# Mutating a nanobody against a Limosilactobacillus fermentum transposase

Target, a transposase sequence from Limosilactobacillus fermentum: RFHIVSMLTQAFNQVRVAVMKQFDPNTREYRALKNSWRLYLLKSTSLNYTKEYYDRHLRQKVTMAERVGIGLDLDPQLAAGYELLQGAMTAL

Starting nanobody, numbered sequentially rather than by an antibody scheme: EVQLVESGGGLVQTGDSLRLSCAASGSISNLLFMAWFRQAPGKQRELVARVFISGRIKYADFAKVRFTISRDTAKQTVYLQMSSLRPEDTAVYYCAVRTLLRLYWGQGTQVTVSS

A model of the two together, with the target as the first chain:
């Protein structure tokens, strides 16, 4: 693994946890960042964009890609960190 | 990069219908949904409807009965059919495209409904 991918993963997770802690634990925003957090670490091309499932933590029907997108909407630095991580994972 | 071009707005009377169109240019990867929003003077921009790449459609409560969203995937175009228009529907209507990482906006098209 590239050293930069590991660095960006750590940085992303630090932002994710910091943003998560700004929300009440009983909110869907908190659960979007707390539960299934490993989805944010997958390559975006590995996410399913069309198969819907009921997400019990968000209490709504989503696809895997939508599930990630909902979390990324909660903070612009989180979305920026995700984009940097995705760029590093797809290089090579 | 995605660019959006809206059309179909104008001045109409109460009870009229309008069809808004929004064509997306450029290559779209990681598409989640296409949508219509509106913003009346002095108000915050609000969702009207969205259509997901999965085919799922969601409407705002005020739009459920009178508005219909649809998408032409071959043309990368989203439509909003508005019927039984009322003065409170007066707003700038914005097309939006959501990819996983970005939300793209059109320039907006004015819809004005007179009494």
């Amino acid at each position: 693994r590239f050293h930069i991918v590991s660095m960006l993963t750590q940085a992303f997770n630090q932002v994710r946890v910091a943003v998560m802690k700004q929300f009440d634990p009983n909110t869907r925003e908190y659960r979007a960042l707390k539960n299934s957090w490993r989805l944010y670490l997958l390559k975006s091309t590995s996410l399913n964009y069309t198969k819907e499932y009921y997400d019990r933590h968000l209490r709504q029907k989503v696809t895997m890609a939508e599930r990630v997108g909902i979390g990324l909407d909660l903070d612009p630095q989180l979305a920026a960190g995700y984009e940097l991580l995705q760029g590093a994972m797809t290089a090579l | 990069e995605v660019q959006l071009v809206e059309s179909g707005g104008g001045l109409v009377q109460t009870g009229d219908s309008l069809r808004l169109s929004c064509a997306a240019s450029g290559s779209i990867s990681n598409l989640l949904f296409m949508a219509w929003f509106r913003q009346a003077p002095g108000k915050q921009r609000e969702l009207v409807a969205r259509v997901f790449i999965s085919g799922r459609i969601k409407y705002a409560d005020f739009a459920k009965v009178r508005f219909t969203i649809s998408r032409d995937t071959a043309k990368q175009t989203v439509y909003l059919q508005m019927s039984s228009l009322r003065p409170e529907d007066t707003a700038v209507y914005y097309c939006a495209v959501r990819t996983l990482l970005r939300l793209y906006w059109g320039q907006g098209t004015q819809v004005t409904v007179s009494s």

All structures and outcomes here come from computation, not from experiment.

## Design 1

Q: Does Leu101Phe leave the nanobody binding the target better or worse?

A: Better, by prediction. In the binder's CDR3 loop, Leu101 rests against target Tyr82 and Glu83. Phenylalanine keeps both and reaches target Gln86, so its larger ring probably covers more surface. This becomes the working design.

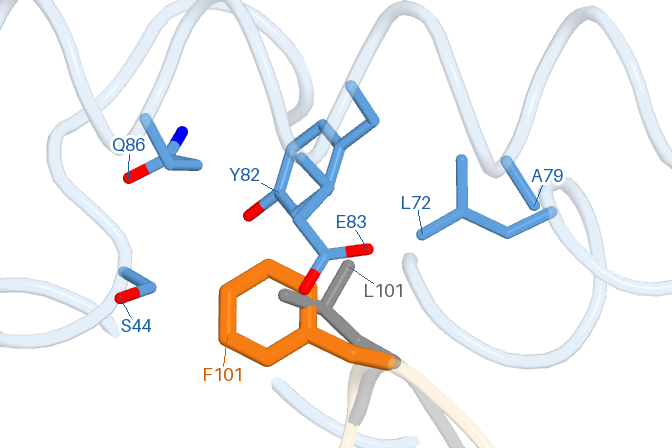
Leu101Phe, with the old side chain gray, the new one orange, and target Ser44, Leu72, Ala79, Tyr82, Glu83 and Gln86 blue. Throughout, dashed lines are the polar contacts of just the one model drawn; only those that persist from model to model count as bonds in the text.

## Design 2

Q: Would you estimate that Phe101Arg strengthens, weakens or preserves binding?

A: It weakens it greatly, by this estimate. The ring lay against target Tyr82, Glu83 and Gln86, but with arginine no reliable binding pose emerges. Despite the nearby glutamate, this spot seems to prefer a hydrophobic side chain. The binder keeps Phe101.

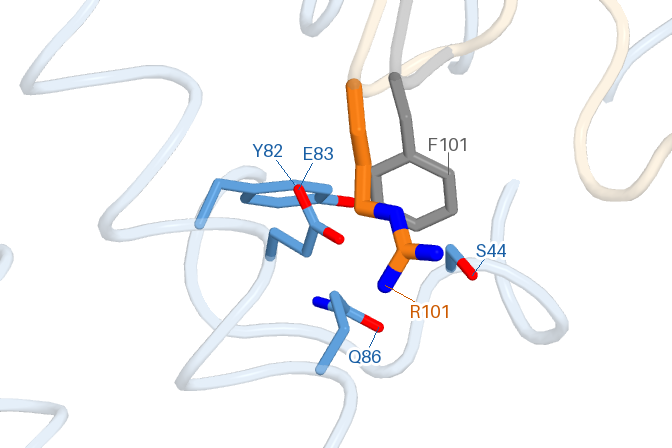
Phe101Arg beside target Ser44, Tyr82, Glu83 and Gln86.

## Design 3

Q: Ile53Tyr: good idea or bad idea for binding?

A: Good idea, as predicted affinity rises. In CDR2, isoleucine touches only target Tyr49, whereas tyrosine also meets Thr50. The ring's reach may help, though one comparison cannot establish that. Tyr53 joins the working design.

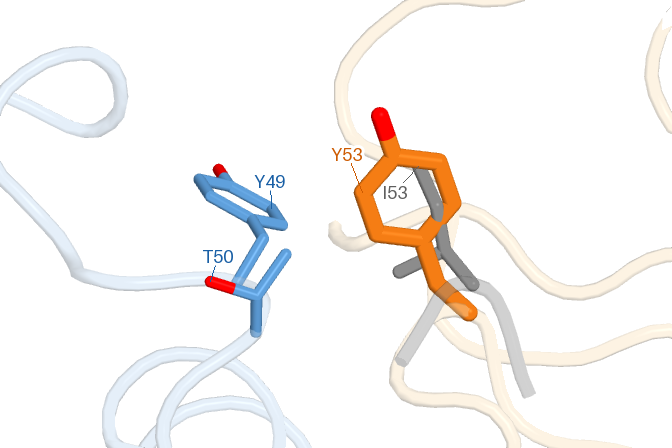
Ile53Tyr beside target Tyr49 and Thr50.

## Design 4

Q: If you tried Arg56Ala, what would you anticipate?

A: A steep decline in predicted binding. This CDR2 arginine forms salt bridges with target Glu52 and Glu66 and leans on Lys61. Alanine has neither the charge nor the reach, which probably explains why the binder can no longer be placed with confidence. Arg56 stays.

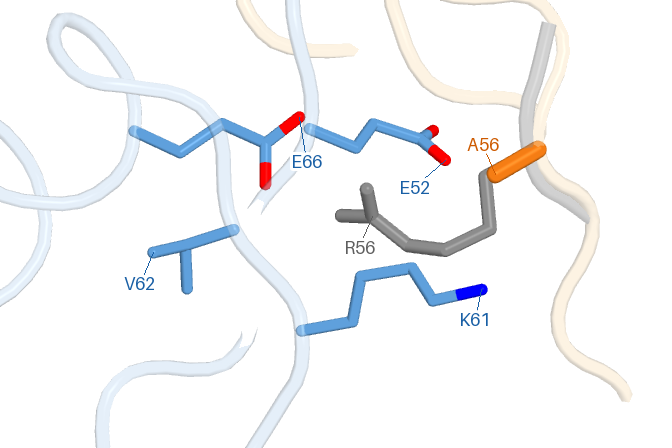
Arg56Ala laid onto the earlier pose, with target Glu52, Lys61, Val62 and Glu66.

## Design 5

Q: Briefly, what does Tyr53Ala do to binding?

A: Essentially nothing, as modelled. Alanine only grazes target Tyr49 and Thr50. Binder Leu32 also loses contact with target Glu66, and binder Arg98 loses its hydrogen bond to the backbone of target Gly69. The contacts do not explain why alanine matches tyrosine when isoleucine falls short, but a ring appears optional. The working design retains Tyr53.

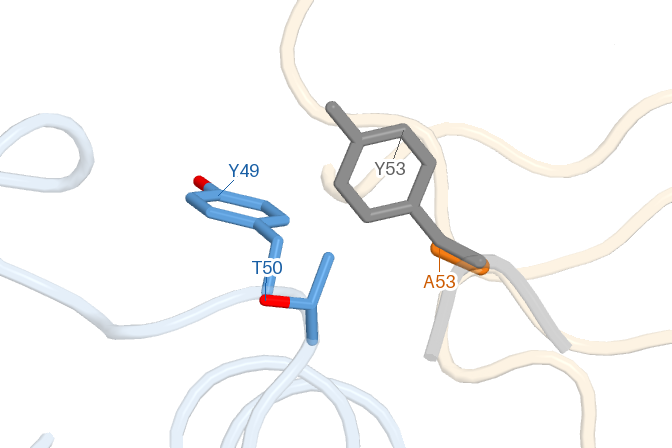
Tyr53Ala beside target Tyr49 and Thr50.

## Design 6

Q: Is Arg56Lys an improvement or a regression over the working design?

A: A regression in predicted binding. Lysine preserves the salt bridges to target Glu52 and Glu66, but trades packing against target Lys61 for a hydrogen bond to its backbone. Charge alone seems insufficient, and arginine's broad, flat tip may fit between the glutamates better. Arginine is kept.

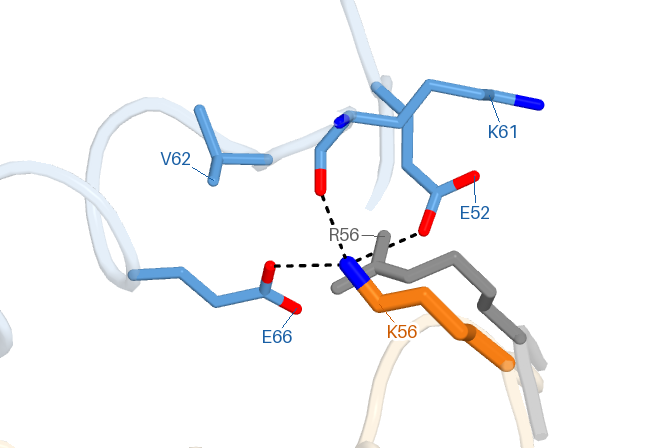
Arg56Lys among target Glu52, Lys61, Val62 and Glu66.

## Design 7

Q: Do Leu32Tyr, Tyr53Phe, Arg56Ile and Leu100Gly together leave binding better or worse?

A: Far worse, by prediction, and none is kept. With no dependable pose, only the old contacts offer clues. Isoleucine cannot make the salt bridges of binder Arg56, and glycine removes a side chain lying against target Ser44, Val68 and Tyr82. Tyrosine adds bulk where Leu32, in CDR1, meets target Tyr49, Ala65 and Glu66. Any of these could contribute.

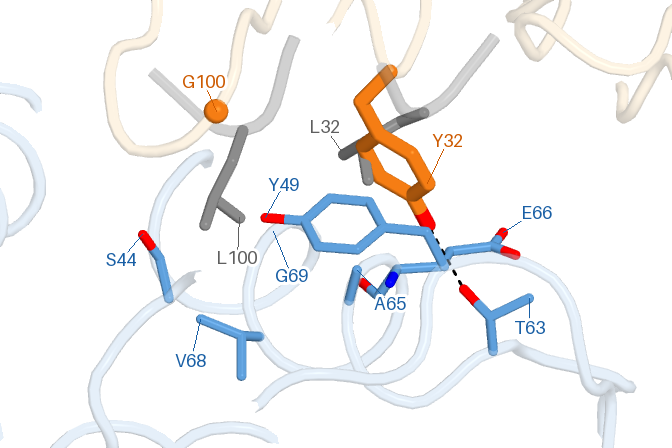
Leu32Tyr and Leu100Gly, with target Ser44, Tyr49, Ala65, Glu66 and Val68.

## Design 8

Q: What is your best estimate for Asn30Phe, Tyr53Phe, Leu100Asn and Leu103Thr combined?

A: Much weaker computed binding, with no convincing pose. Phenylalanine cannot reproduce a side-chain hydrogen bond from binder Asn30 to target Tyr49, and Leu100Asn puts a polar group where leucine met target Val68 and Tyr82. Binder Leu103 had no stable contact to lose. The causes cannot be separated, and the set is dropped.

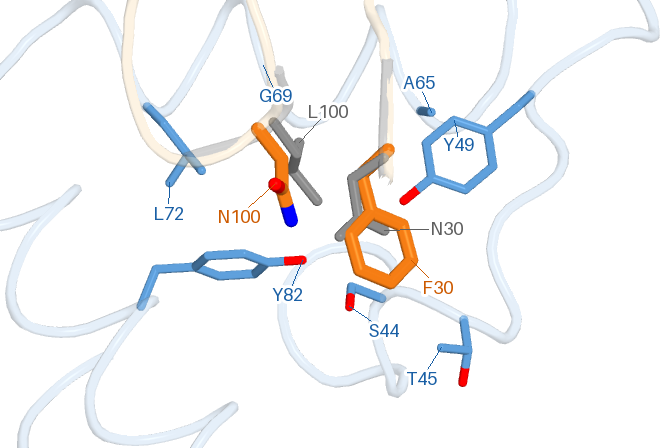
Leu100Asn and Asn30Phe laid onto the earlier pose, with target Ser44, Tyr49, Ala65 and Tyr82.

## Design 9

Q: Asn30Lys, Phe52Lys, Tyr53Ser and Arg98Tyr: good idea or bad?

A: Bad, as predicted binding drops sharply and the pose becomes uncertain. In the working design, Asn30 and Tyr53 meet target Tyr49, Phe52 lies against target Glu66, and Arg98 pairs with target Asp73. Losing that salt bridge along with the CDR2 rings may be too much, though no single mutation can be blamed. None carries forward.

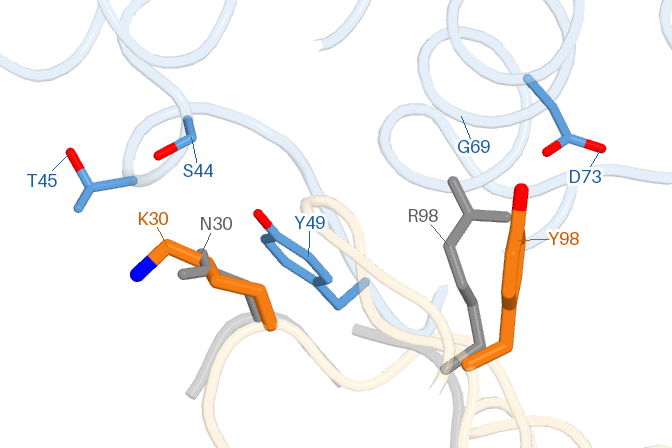
Asn30Lys and Arg98Tyr, with target Ser44, Thr45, Tyr49, Gly69 and Asp73.

## Design 10

Q: What would you anticipate from Arg56Ile alone?

A: A large predicted decline, with no trustworthy pose. Hydrophobic bulk apparently cannot replace a positive charge between target Glu52 and Glu66. This mutation could by itself account for the result of design 7, and it is discarded.

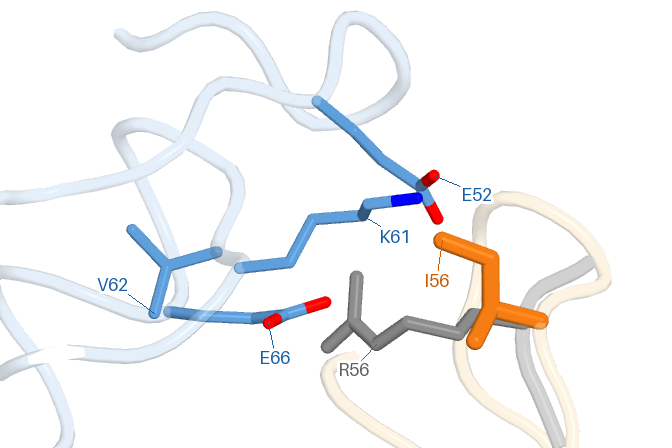
Arg56Ile laid onto the earlier pose, with target Glu52, Lys61, Val62 and Glu66.

## Design 11

Q: In brief, how does Ser54Thr affect binding?

A: No real effect is predicted. Both side chains carry a hydroxyl, and both touch target Thr50 and hydrogen-bond to Glu52. Elsewhere, binder Leu100 gains contact with target Leu47, while binder Arg56 loses packing against target Glu52 and gains a hydrogen bond to the Lys61 backbone. The working design keeps serine.

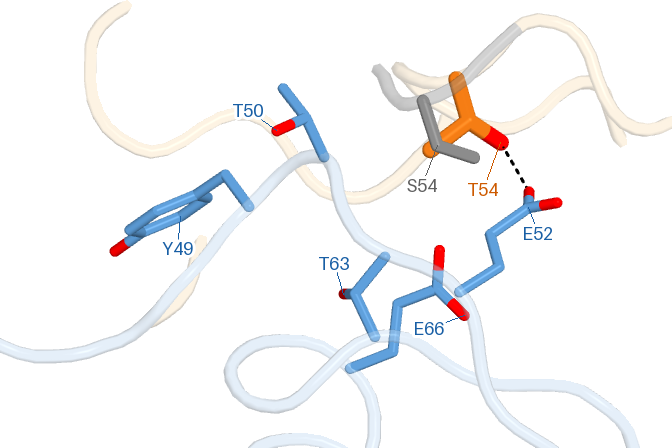
Ser54Thr beside target Tyr49, Thr50, Glu52, Thr63 and Glu66.

## Design 12

Q: In terms of binding, is Arg56Ser an improvement or a regression?

A: A large regression, as computed. Serine manages a hydrogen bond to target Glu52, but the salt bridges and the contact with target Lys61 disappear. A short, neutral group seems a poor match for this acidic patch, so arginine remains.

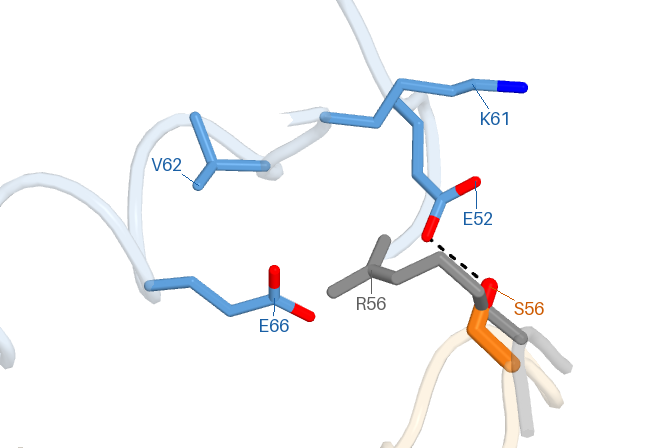
Arg56Ser among target Glu52, Lys61, Val62 and Glu66.

## Design 13

Q: Do Tyr53Phe, Arg98Lys, Phe101Leu and Arg102Leu leave binding better or worse?

A: Better, by prediction, and all four enter the working design. Binder Phe53 covers target Tyr49 and Thr50 without needing a hydroxyl. Lys98 keeps the salt bridge to target Asp73 but loses the hydrogen bond to the Gly69 backbone. The restored Leu101 holds target Tyr82 and Glu83 and exchanges Gln86 for Ala79.

Binder Arg102, paired with target Glu83 at the start, has no steady contact by now, and neither does its replacement. Binder Leu100 gains contact with target Leu47. These modest shifts do not clearly explain the gain, and no one mutation can claim it.

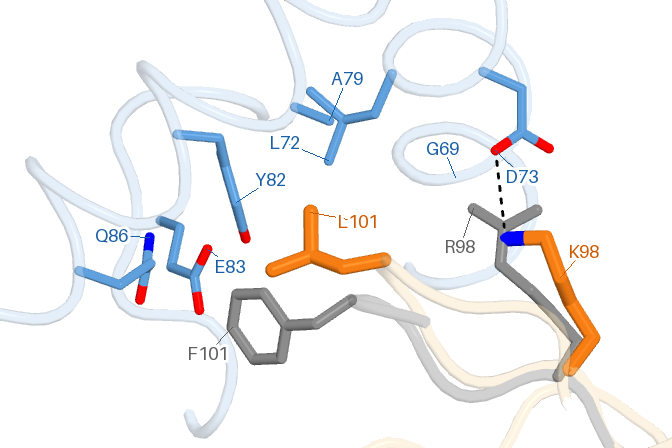
Phe101Leu and Arg98Lys, with target Gly69, Asp73, Ala79, Tyr82, Glu83 and Gln86.

## Design 14

Q: Would Phe53Arg, Ser54Tyr, Arg56Lys and Leu101Gln strengthen, weaken or preserve binding?

A: They weaken it greatly, by this estimate, and leave no reliable pose. Arg56Lys is already unfavorable alone. Tyrosine may crowd the spot where serine bonds to target Glu52, arginine replaces a ring against target Tyr49, and glutamine brings polarity to target Ala79 and Tyr82. Their shares are unknown, and all are dropped.

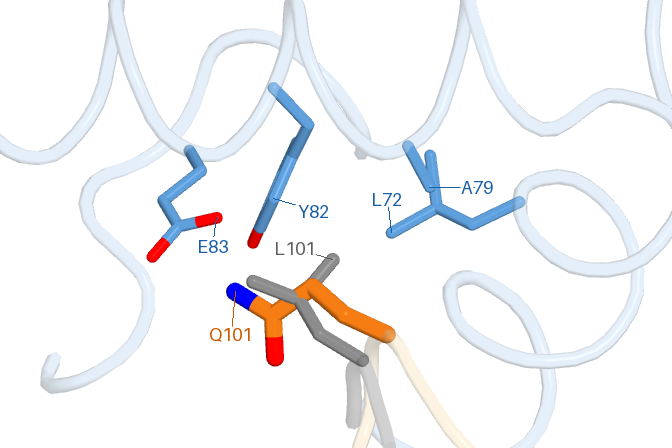
Leu101Gln beside target Leu72, Ala79, Tyr82 and Glu83.

## Design 15

Q: Leu32Tyr by itself: good idea or bad?

A: Bad, as modelled binding falls steeply. Leucine sits against target Tyr49, Ala65 and Glu66. Tyrosine instead meets target Glu66, Gly69 and Asp73, hydrogen-bonding to Asp73 and the backbones of Gly69 and Ile70.

Other contacts shift too. Binder Ser54 leaves target Thr50 and moves its hydrogen bond from Glu52 to Glu66, binder Arg56 loses packing against target Glu52, and binder Leu100 picks up target Tyr49 and Ala65. The larger ring probably displaces CDR2, costing more than the new bonds repay. Leucine stays.

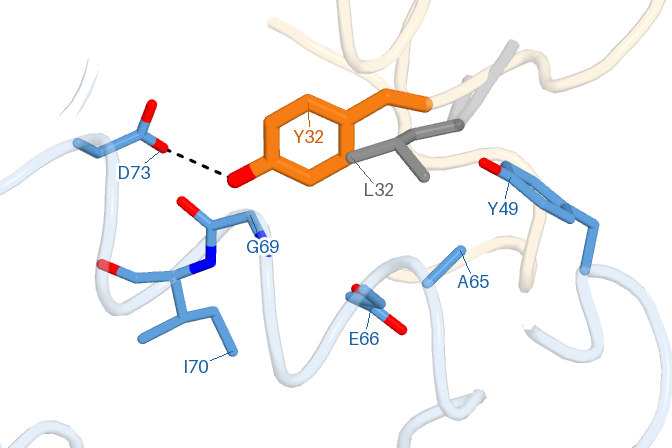
Leu32Tyr among target Tyr49, Ala65, Glu66, Gly69, Ile70 and Asp73.

## Design 16

Q: If you tried Phe52Tyr, Ser54His, Arg56Val and Leu101Phe, what would you anticipate?

A: A severe predicted decline, without a credible pose. The CDR2 mutations all alter residues facing target Glu52 or Glu66. Arg56Val is the likeliest cause, since every uncharged replacement tried there fares badly, whereas Leu101Phe helps in design 1. This remains an inference, and the set is not kept.

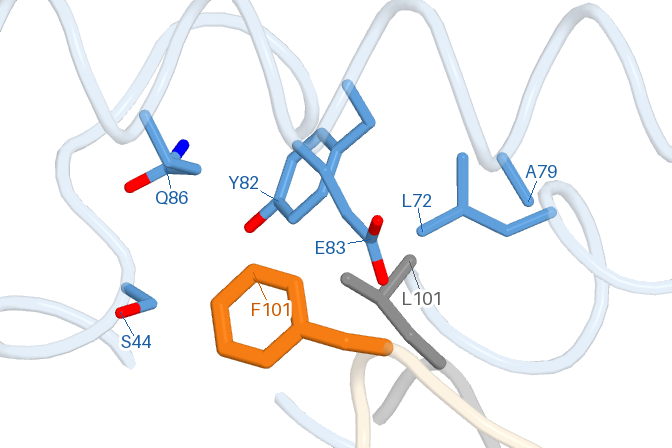
Leu101Phe beside target Ala79, Tyr82, Glu83 and Gln86.

## What this target wants from a binder

Design 13 is the best overall, with far better predicted binding than the start and a confidently modelled interface. Its net mutations are Ile53Phe, Arg98Lys and Arg102Leu.

Final sequence: EVQLVESGGGLVQTGDSLRLSCAASGSISNLLFMAWFRQAPGKQRELVARVFFSGRIKYADFAKVRFTISRDTAKQTVYLQMSSLRPEDTAVYYCAVKTLLLLYWGQGTQVTVSS

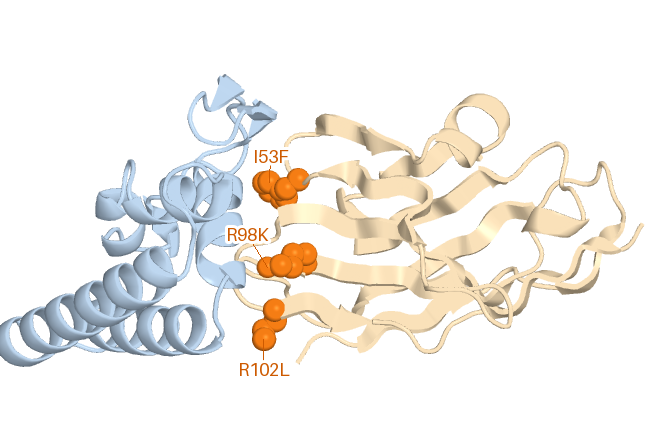
The final complex, with the target pale blue, the binder pale orange and side chains that differ from the start as orange spheres.

The predictions most clearly favor arginine at binder position 56, bridging target Glu52 and Glu66, where even lysine falls short. They also favor leucine at 32, against target Tyr49 and Ala65, and hydrophobic leucine or phenylalanine at 101, against target Tyr82. Position 54 accepts serine or threonine for bonding to target Glu52. Position 53 does well with an aromatic ring, though alanine matches tyrosine.

The best design also keeps a positive charge at 98 for target Asp73, Leu100 against target Leu47, Val68 and Tyr82, Asn30 against target Tyr49, and Phe52 against target Glu66. Support for these is weaker because they change only in combinations. The predictions argue against an uncharged residue at 56, arginine at 101 and tyrosine at 32, even when the replacement offers new hydrogen bonds.